Researcher: The target is an 8-oxo-dGTP diphosphatase from the Parcubacteria group, possibly a single domain of it, and the binder is an 82-residue minibinder.

Target sequence: MENQNINSTRPQFPAGINVFVIRDGKLLLGKRKSSYHDSEWGLPGGHLEHGEMMMEAATRELKEETNLDAGSMTFVIAENDPRDDGNHYVHFGFRAEDVKGEVVNTEPDKCYSWEWFTLDALPEPLFIGHKKLIEGFVQGKLFHE

Starting binder: NSVGKISSSIFIDLLLAINQAILQADPETRPELERIKERLVSAFRSGSLIDWDEIRYEFRKIFSENDMPAELLQKLLSAIDN

This is the structural model for those sequences.
């Protein structure tokens, strides 16, 4: 009997699901190949889709982009990123646990390479869409904006 | 010796463990854990030395005095030991 009307006139913004893969104290980052912020370094991940559980999305995106298999995901950080260019994202970062396999660049039309970096020597520039999330993680924040 | 710089490996695991402890701590206990976190972040960024026996002692004291779960303490201590 309930009629759920979604009012499409309200502003909407995507939720991003991003994965921190850490091996030997190093973070996995990929160099973007894109007409949007080409050659910037970002985390594995993607948009949260309707009806999708966040940890399932994190596992799926990690596998699709890097061929890595995670045994589980642990919540790391949430980030609110309203940008000056009119884009607004909310990101949720998860750490991949019990990671198996070796990195393969599975989408070479979207990524130049995947590389490992120490937290004190992260590459520049970081992808604008993940920069606040990564910086908050390095600062030990659970929530960053 | 128990004194040393914080490696990136220890830092990552320790931050994740202390944040889990903060999320489960009573409001009265959270500031004590936050202060330790701030010291560790500062020391990592500056390359300062940390006395790991002192840090272990502080965690044990906070957990004992505030009746916090032993499982979380083990997680914190394990992060320090790699």

What is the site like?

Modeller: It combines nonpolar target residues, including Ile22, Val76, Leu119, Phe137 and Leu142, with charged Arg95 and accessible backbone around Val138 to Gly140. The binder's first two helices face it. All structures and outcomes here are computed predictions, not measurements.

Researcher: Binder Ile12, in helix 1, rests against target Ile22, Gly25 and Leu119. What does p.Ile12Thr do?

Modeller: The design ranks lower than its parent, meaning the best design so far, and has no reliable pose. Threonine is smaller and more polar, which probably suits this greasy patch poorly.

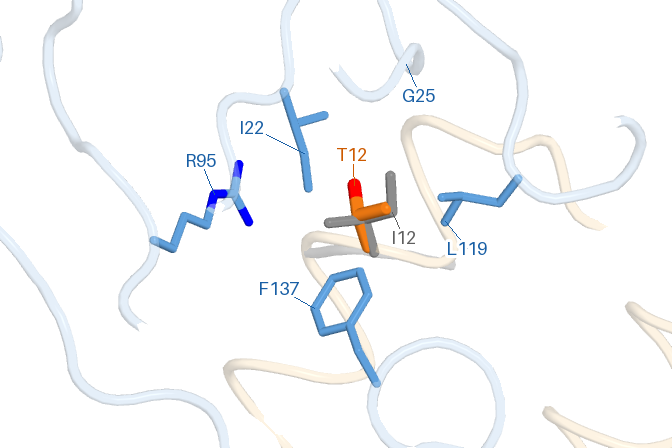
The p.Ile12Thr mutation, old side chain gray and new orange, with target Ile22, Gly25, Leu119 and Phe137 in blue. Throughout, dashed lines are the polar contacts of just the one model drawn; only those that persist from model to model count as bonds in the text.

Researcher: Further along helix 1, Asn19 touches target Leu142. How does p.Asn19Ile fare?

Modeller: The predicted effect is negative, and the binder's placement becomes uncertain. Despite the nonpolar neighbour, this position may need an amide that can hydrogen-bond to nearby backbone.

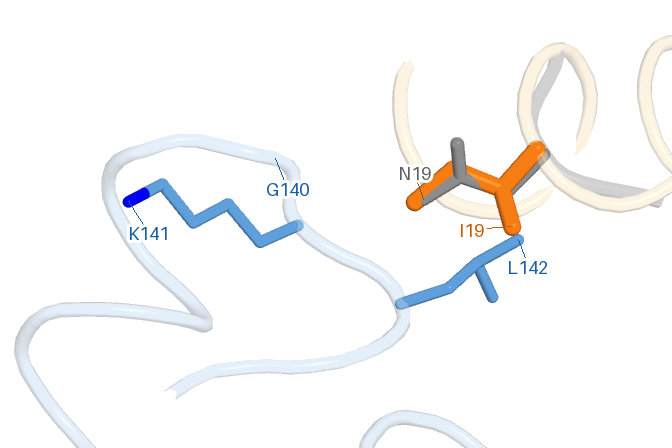
The p.Asn19Ile variant laid onto the parent's pose, beside target Gly140, Lys141 and Leu142.

Researcher: What about p.Leu16Ile, where the helix 1 leucine lies against target Val76 and Arg95?

Modeller: It ranks about level, so the parent stays. Isoleucine meets the same residues, suggesting that either nonpolar shape fits.

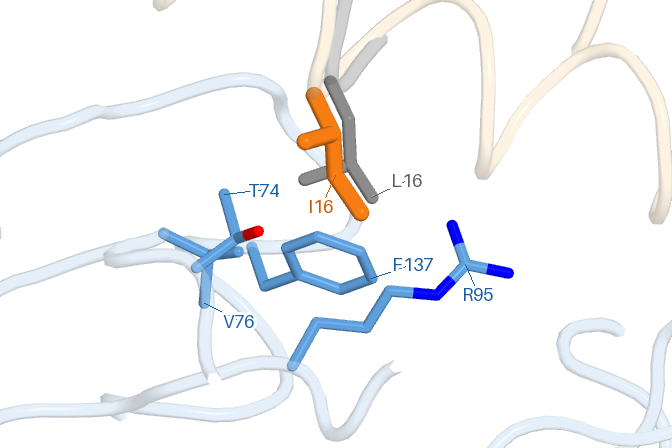
The p.Leu16Ile mutation near target Val76, Arg95 and Phe137.

Researcher: Phe11, in helix 1, only grazes target Leu119 and Val138. What follows from p.Phe11Tyr?

Modeller: A predicted gain, and Tyr11 is carried forward. The ring settles against target Leu119, while the added hydroxyl hydrogen-bonds to the backbone of target Val138, probably anchoring a previously loose side chain.

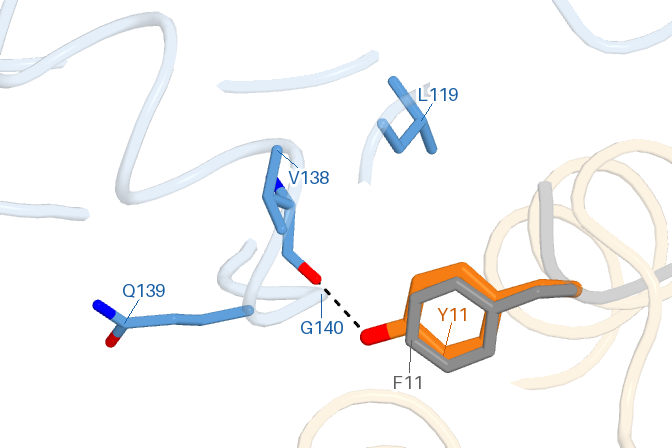
The p.Phe11Tyr mutation with target Leu119 and Val138 to Gly140.

Researcher: Binder Gln20, on the same helix, brushes target Thr74. And p.Gln20Tyr?

Modeller: That design ranks worse. Tyrosine leans on target Thr74, while binder Ile12 loses target Ile22 and picks up Arg95. The bulky ring may nudge the helix away from a better fit.

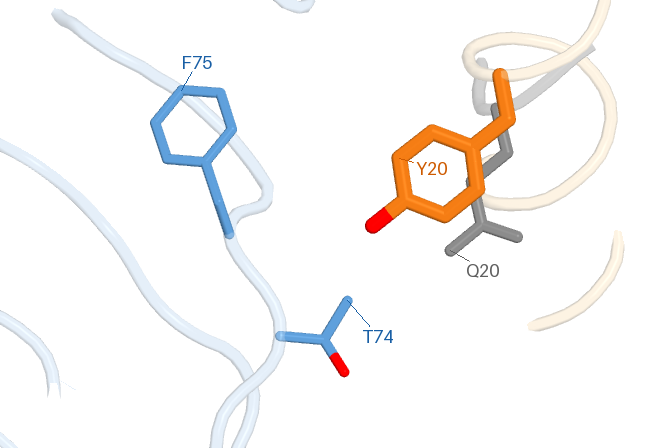
The p.Gln20Tyr mutation beside target Thr74 and Phe75.

Researcher: In this parent's helix 1, Ile12 contacts target Ile22, Leu119 and Phe137, and Leu23 contacts target Leu142. What if p.Ile12Leu and p.Leu23Ile come together?

Modeller: The pair is predicted to diminish binding. Both positions keep their partners, so the contacts offer no explanation, and neither mutation can be blamed individually.

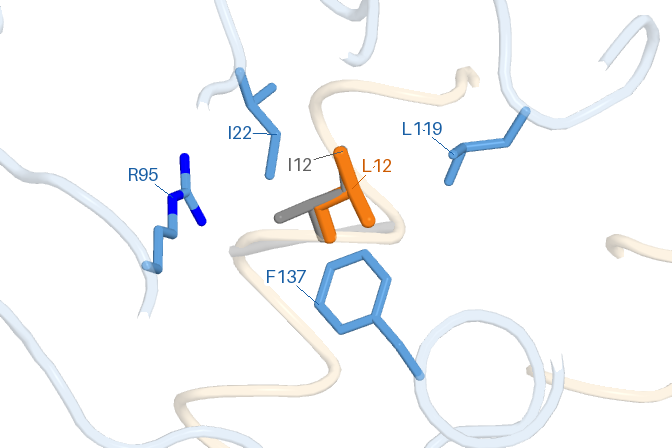
The p.Ile12Leu mutation among target Ile22, Leu119 and Phe137.

Researcher: On helix 2, Phe44 sits against target Leu119. How does p.Phe44Leu compare?

Modeller: It ranks lower. Leucine still reaches target Leu119, but may fill the space less well than a broad aromatic ring.

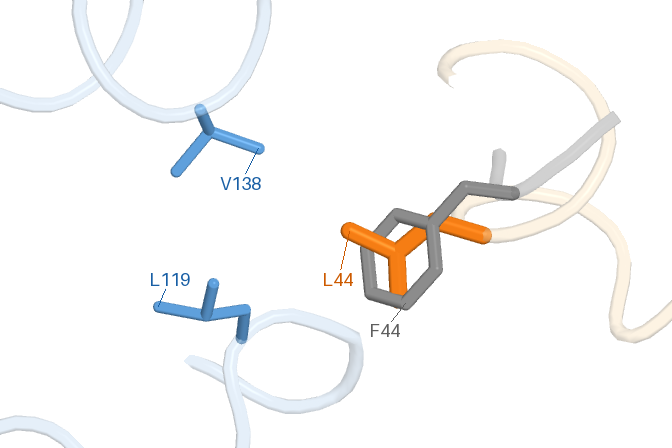
The p.Phe44Leu mutation with target Leu119 and Val138.

Researcher: And p.Phe44Ile, replacing that same ring beside target Leu119?

Modeller: The predicted loss is large, and no dependable pose emerges. Isoleucine also lacks the ring, and its branching next to the backbone may fit the helix less comfortably than leucine's shape.

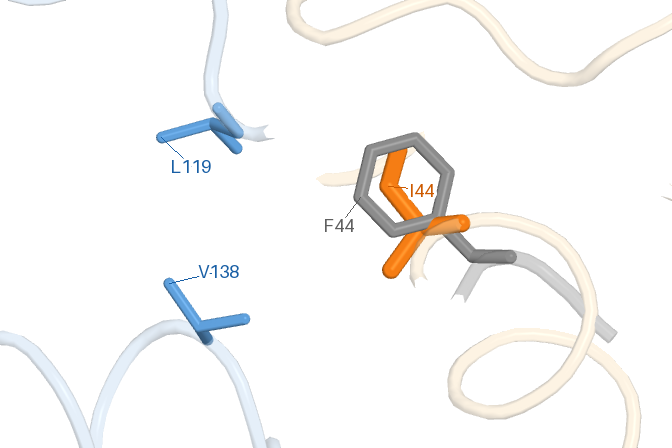
The p.Phe44Ile mutation with target Leu119 and Val138.

Researcher: Binder Tyr11 touches target Leu119 and bonds to the backbone of target Val138. What does p.Tyr11Arg do?

Modeller: Its predicted effect is negative, with the binding arrangement unresolved. A flexible, charged arginine probably cannot reproduce a flat ring holding a hydroxyl in place.

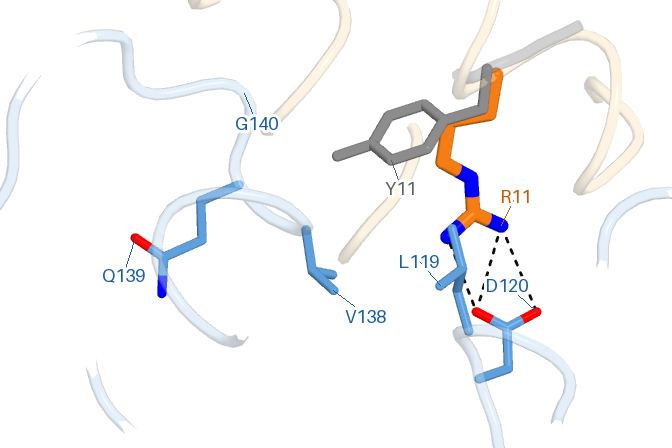
The p.Tyr11Arg mutation near target Leu119, Asp120 and Val138.

Researcher: In helix 2, Lys37 hydrogen-bonds to the backbone of target Gly140, and Val41 rests on target Gln139. What of p.Lys37Arg with p.Val41Met?

Modeller: The design ranks far worse and cannot be placed with confidence. Both replacements are longer and might crowd this edge of the site, though their effects cannot be separated.

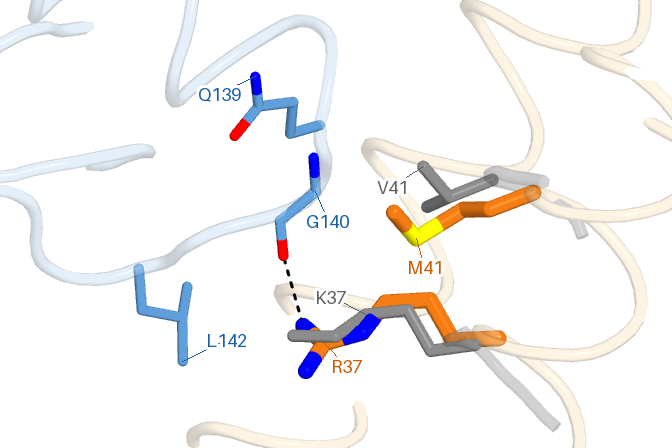
The p.Lys37Arg and p.Val41Met mutations with target Gln139, Gly140 and Leu142.

Researcher: Arg45, also in helix 2, makes only glancing contact with target Gln139. How about p.Arg45Leu?

Modeller: It is predicted to boost binding, and Leu45 joins the parent. Leucine merely skims target Val138, so contacts explain little. A nonpolar, helix-friendly residue may simply suit this rim.

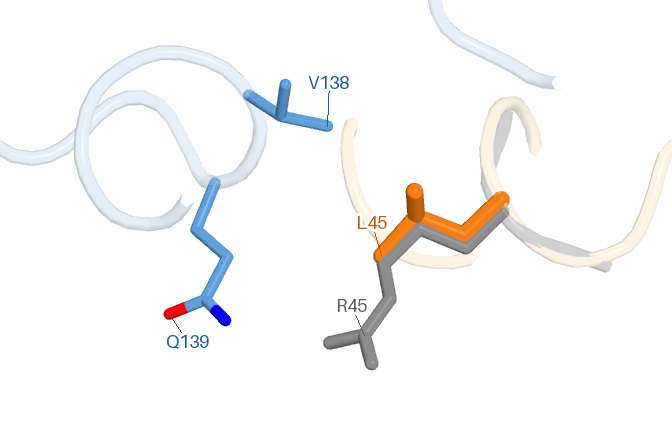
The p.Arg45Leu mutation beside target Val138 and Gln139.

Researcher: Back at binder Lys37, with its bond to the target's Gly140 backbone, what does p.Lys37His give?

Modeller: A predicted loss. Histidine keeps the bond and presses against target Gly140, but binder Leu15 loses its contact with that glycine. The shorter, stiffer side chain may shift the local fit.

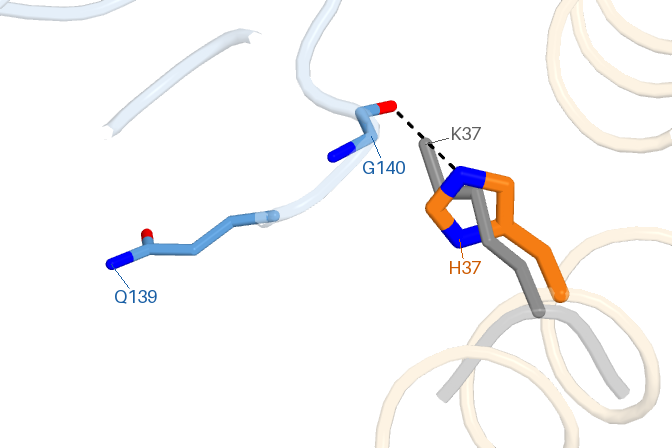
The p.Lys37His mutation with target Gln139 and Gly140.

Researcher: Binder Leu45 is just within reach of target Val138. What happens with p.Leu45Val?

Modeller: The design ranks lower. Valine has no lasting contact with the target, and its shorter reach or weaker preference for helices could be responsible.

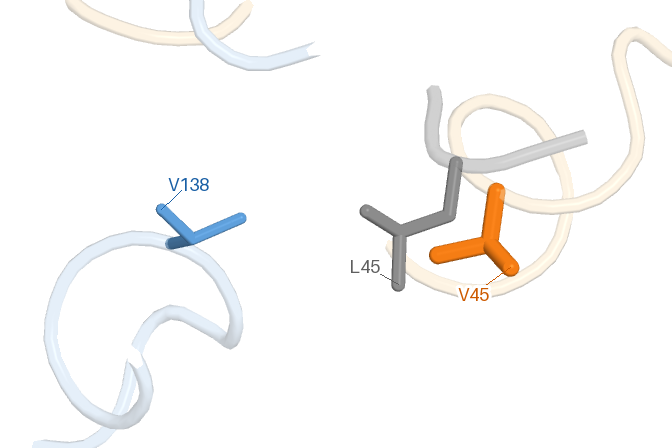
The p.Leu45Val mutation near target Val138.

Researcher: In helix 1, Ser9 grazes target Gly25, while Ile12 meets target Ile22, Leu119 and Phe137. How do p.Ser9Ala and p.Ile12Met fare together?

Modeller: The predicted effect is positive, and both are kept. Ala9 still only grazes target Gly25. Met12 retains isoleucine's partners and adds target Gly25 and Lys26, while binder Leu16 gains target Phe137. Methionine's flexible length plausibly fills the patch better, and alanine favors helices, but neither contribution is isolated.

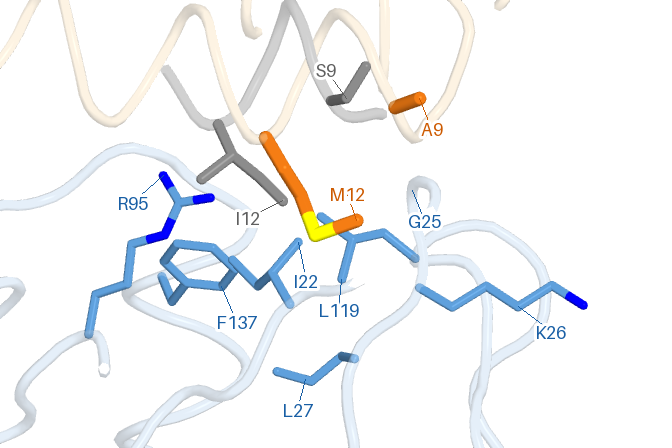
The p.Ser9Ala and p.Ile12Met mutations with target Ile22, Gly25, Lys26, Leu119 and Phe137.

Researcher: Binder Val41 still lies against target Gln139. What about p.Val41Tyr?

Modeller: It ranks far lower. Tyrosine touches target Val138 as well as Gln139, so the contacts alone do not explain the drop. The ring may be too bulky for the helix to sit comfortably.

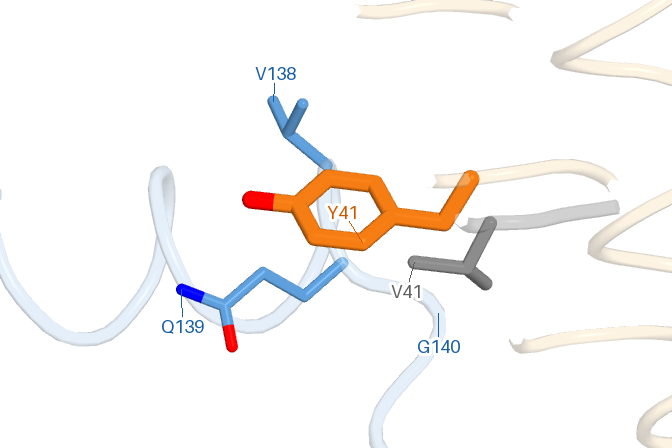
The p.Val41Tyr mutation beside target Val138, Gln139 and Gly140.

Researcher: And p.Phe44Tyr, at the binder ring that rests on target Leu119?

Modeller: This design ranks higher and becomes the parent. Yet Tyr44 only brushes target Leu119 and Asp120, and binder Ser8 loses both its contact with target Thr118 and its hydrogen bond to the target's Leu119 backbone. The contacts do not account for the gain. Perhaps keeping the ring while adding a polar tip suits this edge.

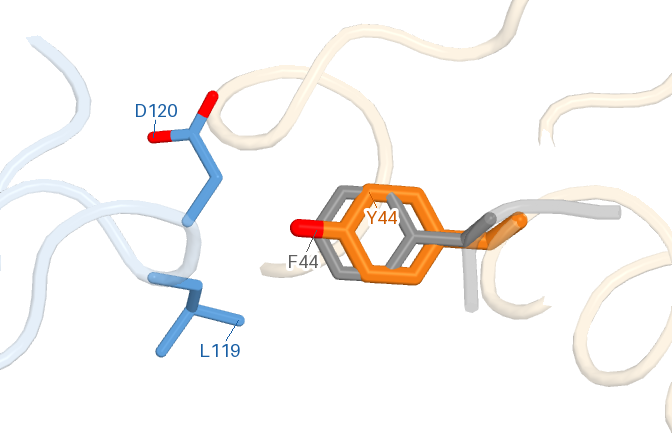
The p.Phe44Tyr mutation with target Leu119 and Asp120.

Researcher: Binder Leu16 now nestles among target Val76, Arg95 and Phe137. What does p.Leu16Arg do?

Modeller: It is predicted to diminish binding greatly. The binder adopts a different pose, with Arg16 against target Leu142. A positive charge is probably unwelcome in a nonpolar patch next to the target's own Arg95.

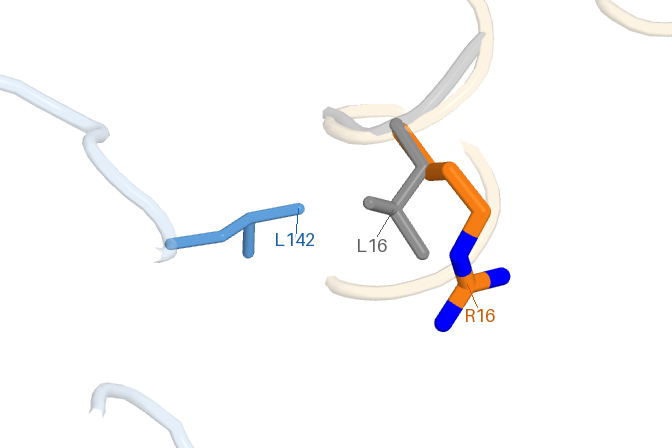
The p.Leu16Arg mutation near target Leu142, with the parent laid onto the new pose.

Researcher: Asp13, in helix 1, forms a salt bridge with target Arg95. How does p.Asp13Glu compare?

Modeller: It ranks better and is retained. The salt bridge persists, and binder Leu15 gains contact with target Val138. Glutamate's extra methylene may let the charges pair while the helix settles more favorably.

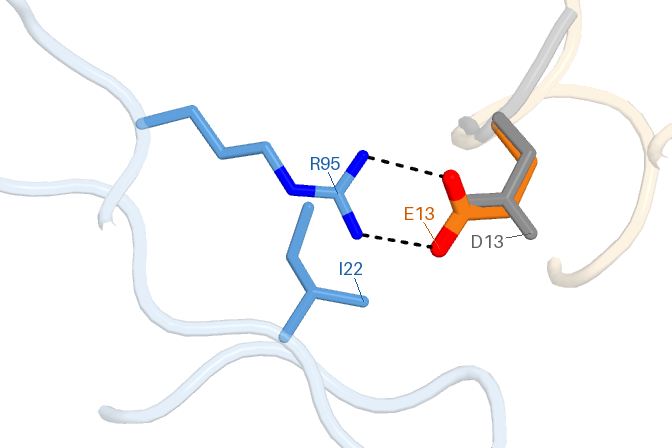
The p.Asp13Glu mutation with target Ile22 and Arg95.

Researcher: Which design is best overall?

Modeller: The one carrying p.Ser9Ala, p.Phe11Tyr, p.Ile12Met, p.Asp13Glu, p.Phe44Tyr and p.Arg45Leu. It ranks far higher than the start, and its interface is confidently predicted.

Final binder: NSVGKISSAIYMELLLAINQAILQADPETRPELERIKERLVSAYLSGSLIDWDEIRYEFRKIFSENDMPAELLQKLLSAIDN

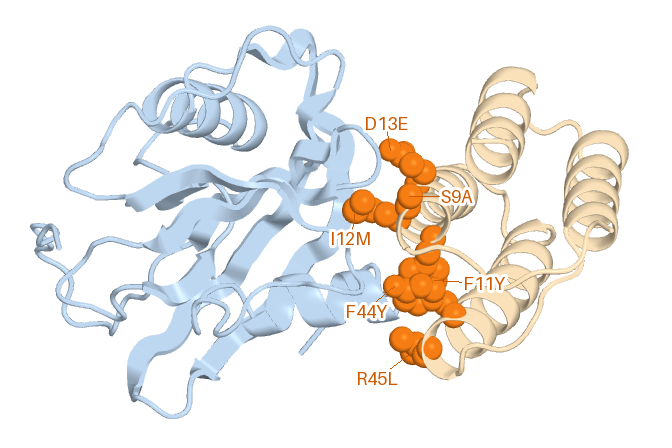
The whole final complex, target pale blue and binder pale orange, with side chains that differ from the start as orange spheres.

Researcher: What does this target want from a binder?

Modeller: The predictions favor a largely nonpolar face on helix 1. Met12, introduced alongside Ala9, spreads across target Ile22, Leu119 and Phe137. Leucine at 16, or about equally isoleucine, covers target Val76, while binder Leu15 and Leu23 extend the packing toward target Val138 and Leu142.

Polar anchors surround that face. Glu13 pairs with target Arg95, and several binder side chains hydrogen-bond to the target's backbone: Tyr11 to Val138, Asn19 and Lys37 to Gly140, and Gln20 to Phe75. On helix 2, the predictions favor lysine at 37, compact valine at 41, an aromatic ring at 44, preferably tyrosine, and leucine at 45.

They disfavor arginine at binder positions 11 and 16, threonine at 12, isoleucine at 19, histidine at 37, bulky tyrosine at 20 or 41, leucine or isoleucine at 44, and valine at 45.